# Side-chain swaps in a minibinder against a Rhizobiaceae DUF982 protein

The target was a DUF982 domain-containing protein from Rhizobiaceae.

Target sequence: MDPKRWNKPVTFQTGKIGQYRTIDSTSEAALTLMNQWPTDSGKKLTSAKKICLAVLEGREEPVKARNAFLKAAEEAHVFVRDK

Starting minibinder: NNHLSASEEFRLAFKELKELIKEGRFSEKMAKRLAAVFRDMIENGGHSKAGKRRAARAIRKIIRDH

The predicted pose of the binder on its target:
């Protein structure tokens, strides 16, 4: 059972040209922000990490983590396909 | 011998956890443990080499204990 899934997935470009990843859960988003993000600072990045944590702890709805992830992607110039 | 960077160790641990999630083997208990790892990284400099190695080890332990 995947307890923090999103109703609509996010597909985004990875560090290699032409490569995309699709995620559909807050757990995947959290790991991406911590391990495979092109930046290590930023207001939206910090907010997305905190919101993902709140969702994983059951304090916020999963959709809020999806929205925060998208804002962090915009901040870091990570291309998102099929919002 | 141990030539993996902190970032590579974390990436490999993440890859293993991602496979469990895809297999449907990610429980609420595992999610709570992951949240604790994530909180530690936010509060204690998880972007550092030491922080990434600590997080990778914690993630691998979650995987081992499932």
């Amino acid at each position: 059972m995947d307890p923090k899934r999103w109703n609509k997935p996010v597909t985004f470009q990875t560090g290699k040209i032409g490569q995309y990843r699709t995620i559909d859960s807050t757990s995947e988003a959290a790991l991406t922000l911590m391990n495979q993000w092109p930046t290590d600072s930023g207001k939206k990045l910090t907010s997305a990490k905190k919101i993902c944590l709140a969702v994983l702890e059951g304090r916020e709805e999963p959709v809020k983590a999806r929205n925060a992830f998208l804002k962090a992607a915009e901040e870091a110039h990570v291309f998102v396909r099929d919002k | 011998n141990n030539h993996l960077s902190a970032s590579e160790e974390f990436r490999l641990a993440f890859k293993e956890l991602k496979e469990l999630i895809k297999e449907g083997r990610f429980s609420e208990k595992m999610a709570k443990r992951l949240a604790a790892v994530f909180r530690d990284m936010i509060e204690n400099g998880g972007h550092s080499k030491a922080g990434k190695r600590r997080a990778a080890r914690a993630i691998r332990k979650i995987i081992r204990d499932h």

All structures and binding effects described here were predicted by computation, and none was measured in a lab.

## 1. R39Y

R39Y was predicted to weaken binding relative to the starting design. R39, on the binder's second helix, lay against target L53 and formed a salt bridge with target E57. The tyrosine could not be placed reliably, but losing that charge pair was a plausible cost.

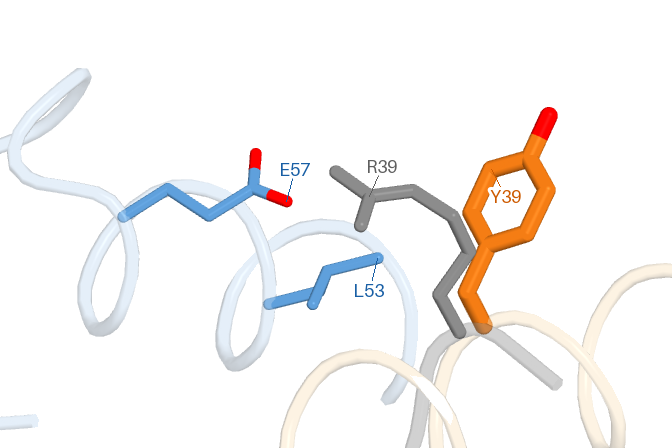
R39Y beside target L53 and E57, with the old side chain in gray, the new one in orange and target residues in blue. Here and below, any dashes link polar atoms that lie close in one sampled model; the description keeps to bonds found in a majority of the models.

## 2. R11Y/A31L/F38E

The candidate R11Y/A31L/F38E was computed to be unfavorable. Binder R11 and A31 had made little contact, whereas F38, on helix 2, sat among target A30, M34, K49, C52 and L53. A carboxylate in that largely nonpolar patch was the likeliest problem, although the swaps came together and their modelled positions were uncertain.

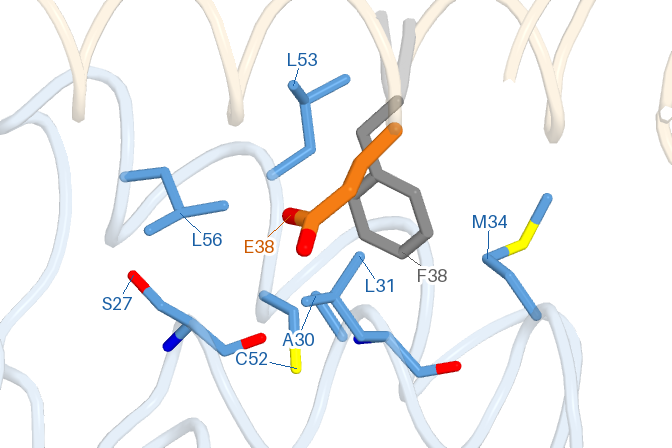
F38E, laid onto the earlier design's pose, near target A30, M34, C52 and L53.

## 3. F26M/S27V/E28Y

F26M/S27V/E28Y was predicted to be neutral and was not kept. In the binder's loop, F26 had rested on target P3 and S27 had grazed target M1, while binder E28 had no steady partner. The new side chains had no dependable placement, but the result suggested a tolerant edge of the interface.

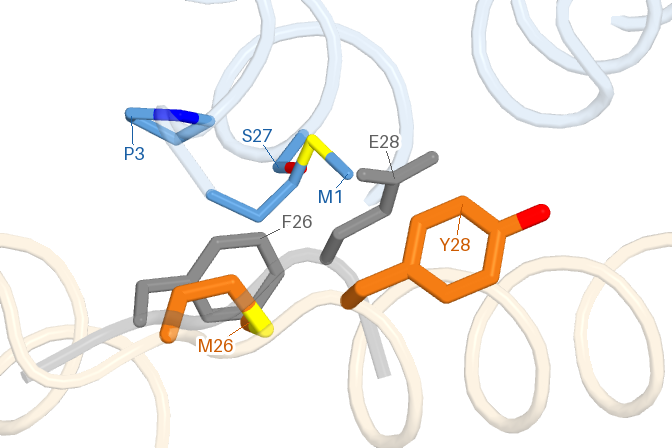
F26M and E28Y with target M1, P3 and S27.

## 4. L34Y

Predicted affinity stayed about level with L34Y. On helix 2, the tyrosine preserved leucine's packing against target S27 and L31, reached target L56 and hydrogen-bonded to the backbone of target S27. The added contacts brought no evident benefit, and leucine stayed.

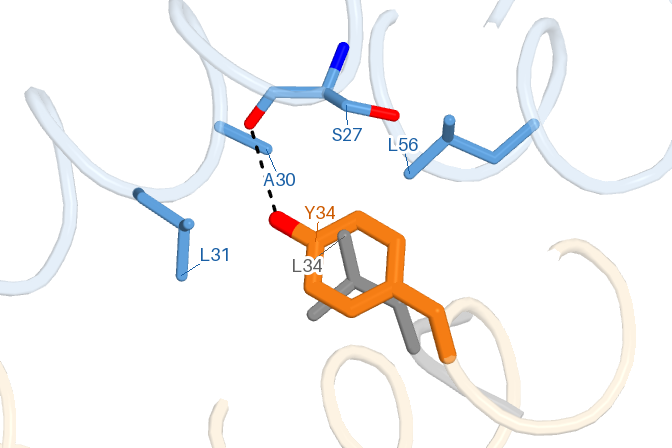
L34Y among target S27, A30, L31 and L56.

## 5. I42D

I42D was also computed to be neutral. Binder I42, on helix 2, had leaned on target K49 and L53, and where the aspartate would sit was unclear. The nearby lysine may have made an acid tolerable, but the swap was not adopted.

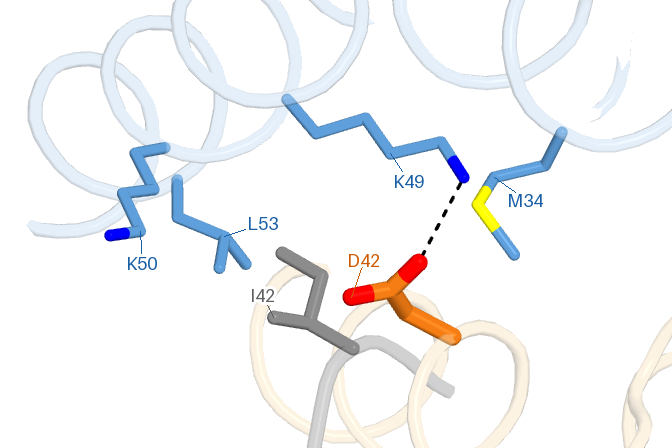
I42D near target M34, K49, K50 and L53.

## 6. M41L

M41L left predicted binding essentially unchanged. M41, on the binder's second helix, had packed against target M34. Leucine might have offered a similar nonpolar surface, though its position was too uncertain to confirm this. Methionine was retained.

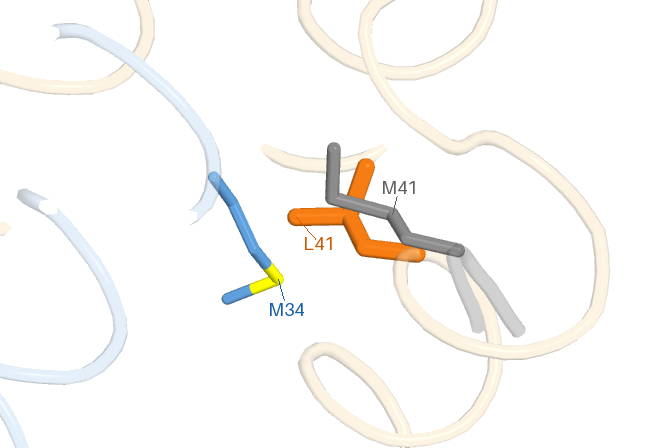
M41L next to target M34.

## 7. S7F/A31L/A35K

S7F/A31L/A35K was predicted to be deleterious, leaving the starting design as the running best. Binder S7 had only brushed target N35, binder A31 had no stable contact, and binder A35 sat against target L56. Enlarging three small residues may have crowded the interface, but with no trustworthy geometry and no single swaps, the cause remained open.

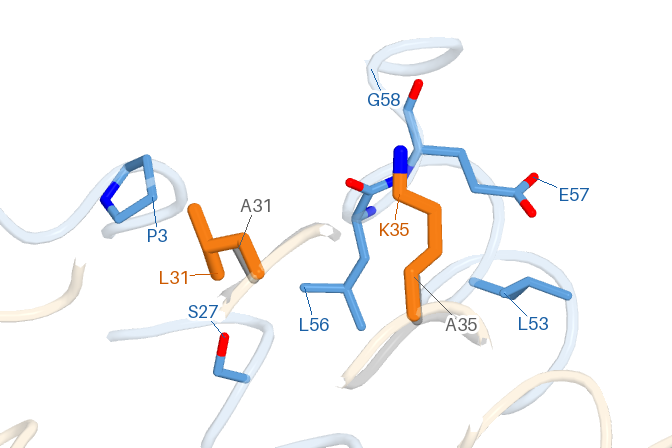
A35K and A31L, laid onto the earlier design's pose, with target P3, S27, L56 and E57.

## 8. F14E

F14E was predicted to strengthen binding greatly, and this candidate became the running best. On helix 1, phenylalanine had packed against target R21 and L31. Glutamate kept the L31 contact and formed a salt bridge with R21, so it probably suited a spot where nonpolar surface bordered a positive charge.

Elsewhere, binder S7 gained a backbone hydrogen bond to target N35, and binder F26 lost its packing on target P3. Binder R11 replaced K18 as the like charge close to target R21.

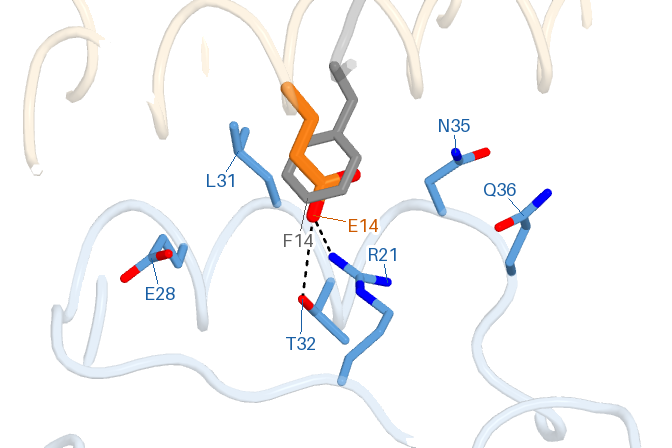
F14E with target R21, L31, N35 and Q36.

## 9. R11N

Predicted affinity fell sharply with R11N. R11, on the binder's first helix, had packed against target R21 despite their like charges. Asparagine removed that repulsion and hydrogen-bonded to target N35, but gave up the packing. Distant contacts shifted too, with binder I21 and A31 leaving target R5 and K4, so a long side chain here may have helped seat the binder.

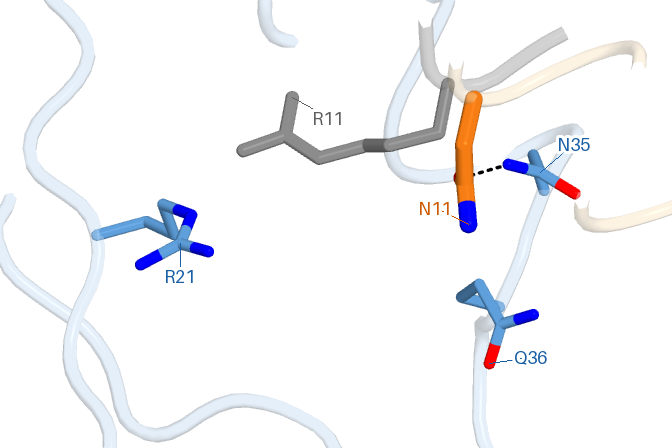
R11N near target R21, N35 and Q36.

## 10. K15D

K15D was computed to be favorable and joined F14E in the running best. The lysine, on helix 1, had no consistent partner, whereas aspartate formed a salt bridge with target R21. Binder S7 also picked up packing on target Q36. Reversing the charge probably made this stretch of helix a better match for the target's arginine.

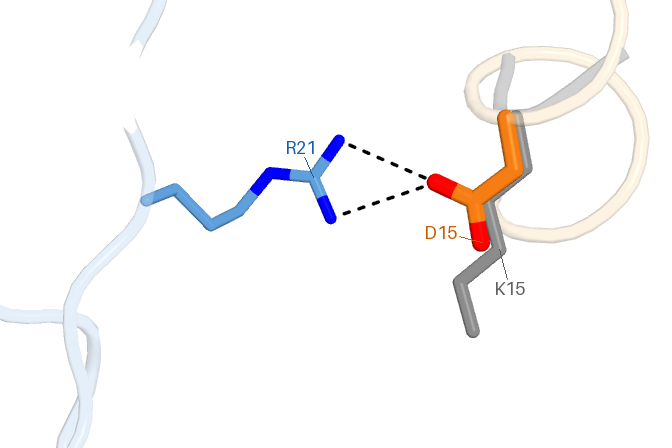
K15D beside target R21.

## 11. K18I

Predicted affinity rose with K18I, which was carried forward. On helix 1, lysine had packed on target E28, formed a salt bridge with it and hydrogen-bonded to the backbone of target T22. Isoleucine instead lay against target R21, E28 and L31, and binder E14 gained a hydrogen bond to target Q36.

Charged side chains have nonpolar stems, and covering these along with target L31 may have been worth more than the lysine's polar bonds.

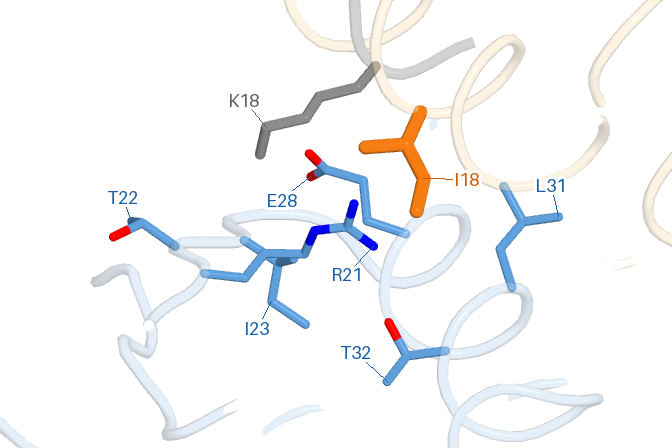
K18I among target R21, T22, E28 and L31.

## 12. I21D/K22N/H47N

I21D/K22N/H47N was predicted to be strongly deleterious. Binder I21 had packed on target P3, S27 and E28, while aspartate only skimmed target D2. Shortening binder K22 removed its salt bridge with target E28 and its hydrogen bond to the backbone of target T22. In a binder loop, N47 kept little of histidine's contact with target D40. Every swap lost something, so none could be singled out.

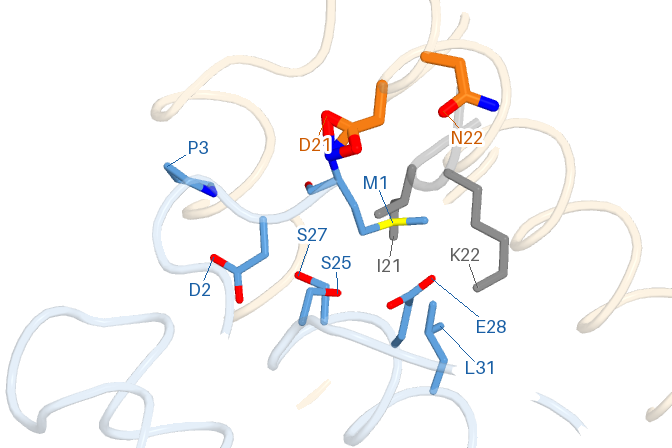
I21D and K22N with target D2, P3, S27 and E28.

## 13. E14Y

E14Y was predicted to weaken binding substantially. In the running best, binder E14 packed on target L31 and N35 and hydrogen-bonded to target Q36. Tyrosine added contact with target M34 but lost that bond, and binder S7 and F10 lost their holds on target N35. As with the original phenylalanine, a bulky ring seemed less suited to this site than an acid.

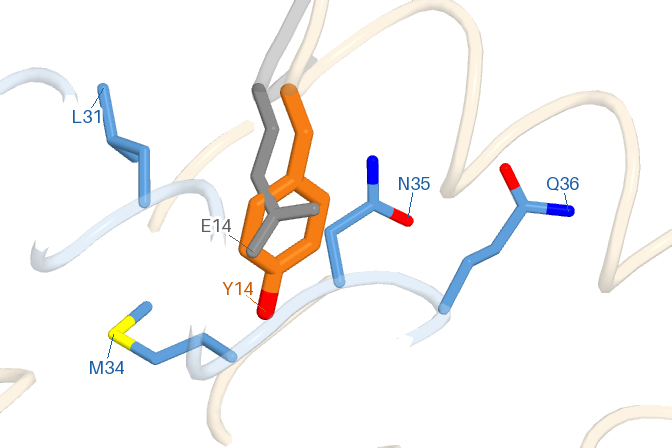
E14Y near target L31, M34, N35 and Q36.

## 14. D15W

D15W was computed to be highly unfavorable. Binder D15 had paired with target R21 and hydrogen-bonded to target Q36, whereas tryptophan made only glancing contact with the arginine. Binder E14 regained its own salt bridge to target R21, which apparently could not make up for losing the aspartate.

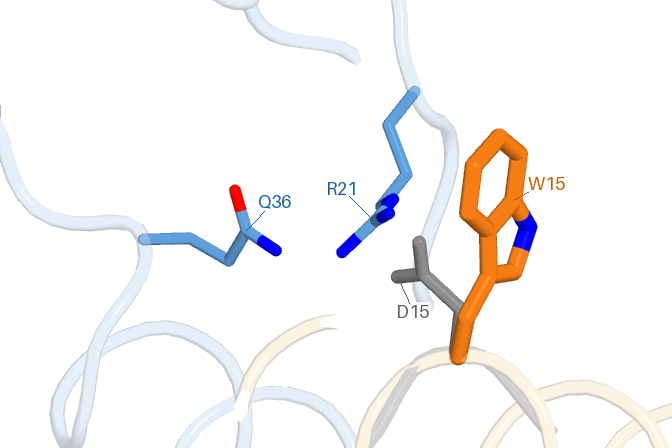
D15W beside target R21 and Q36.

## 15. F10L/F38L/R39V

F10L/F38L/R39V was predicted to be neutral, so the running best stood. On helix 1, L10 kept phenylalanine's contacts with target M34 and N35. On helix 2, L38 held target C52 and L53 but lost A30, M34 and K49. Binder V39 still touched target L53, shedding both the salt bridge to target E57 and a like-charge approach to target R59. Gains and losses may have cancelled.

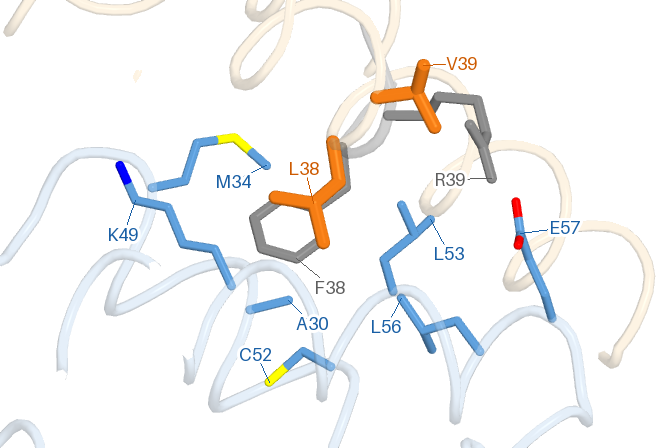
F38L and R39V with target M34, C52, L53 and E57.

## 16. F10L/I21V/F38L

F10L/I21V/F38L was predicted to be beneficial and became the running best. Binder L10 again met target M34 and N35, V21 kept only target E28, and L38 packed on target M34, K49, C52 and L53. Binder L34 and V37 gained packing on target L56 and M34, respectively, and binder E28 formed a salt bridge with target K4.

Smaller nonpolar side chains may have let the helices settle better. This candidate differed from the previous one both in keeping R39 and in carrying V21, so either could have accounted for its advantage.

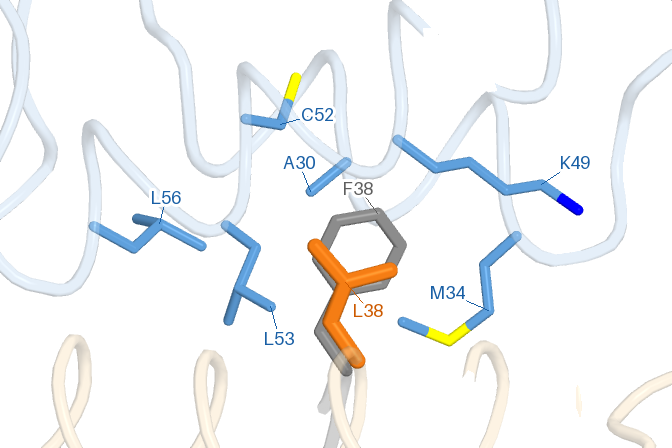
F38L among target M34, K49, C52 and L53.

## 17. R11H/E28H/K32L

R11H/E28H/K32L made no appreciable difference to predicted binding and was not kept. Binder H11 packed on target Q36 as arginine had. On helix 2, H28 gave up the salt bridge to target K4, and L32, like the lysine before it, hardly reached the target. That salt bridge therefore looked dispensable, unless another swap offset its loss.

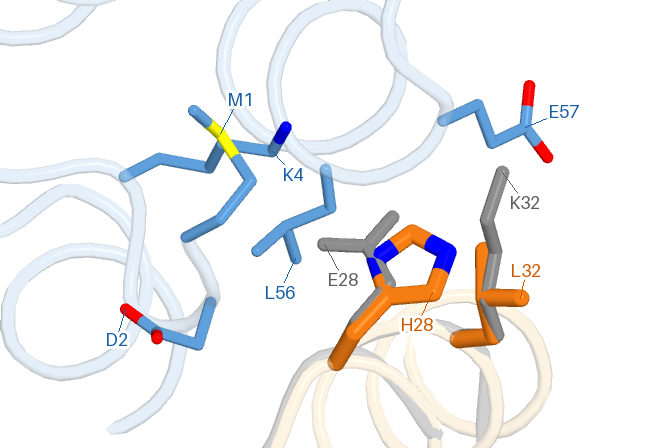
E28H and K32L with target M1, D2, K4, L56 and E57.

## What the predictions favor against this target

The best design overall was candidate 16, which carried F10L/F14E/K15D/K18I/I21V/F38L and was predicted to bind far more strongly than the start.

Final sequence: NNHLSASEELRLAEDELIELVKEGRFSEKMAKRLAAVLRDMIENGGHSKAGKRRAARAIRKIIRDH

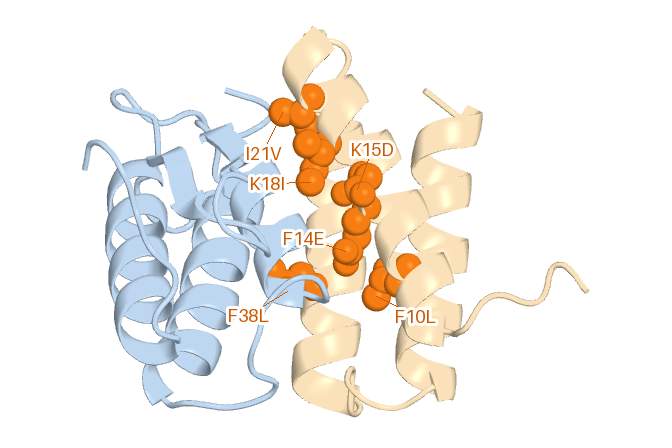
The whole final complex, with the target in pale blue, the binder in pale orange and side chains that differ from the start as orange spheres.

On binder helix 1, the predictions favored acids at positions 14 and 15, facing target R21 and Q36, and isoleucine at 18, against target E28 and L31. Each preference was supported by a single swap. The best design also kept binder K22 paired with target E28, and binder R11 against target Q36.

Around these, the predictions favored aliphatic packing: binder L10 on target M34 and N35, V21 on target E28, and L38 on target M34, K49, C52 and L53, although these three were beneficial only as a set. Helix 2 supplied further nonpolar contacts through L34, A35, V37, M41 and I42, with some latitude at 34, 41 and 42, while its R39 paired with target E57.

The clearest things to avoid were aromatic rings at binder positions 14 and 15, asparagine at 11 and tyrosine at 39. Combined swaps argued more tentatively against acids at 21 or 38, asparagines at 22 and 47, and extra bulk at 7, 31 and 35.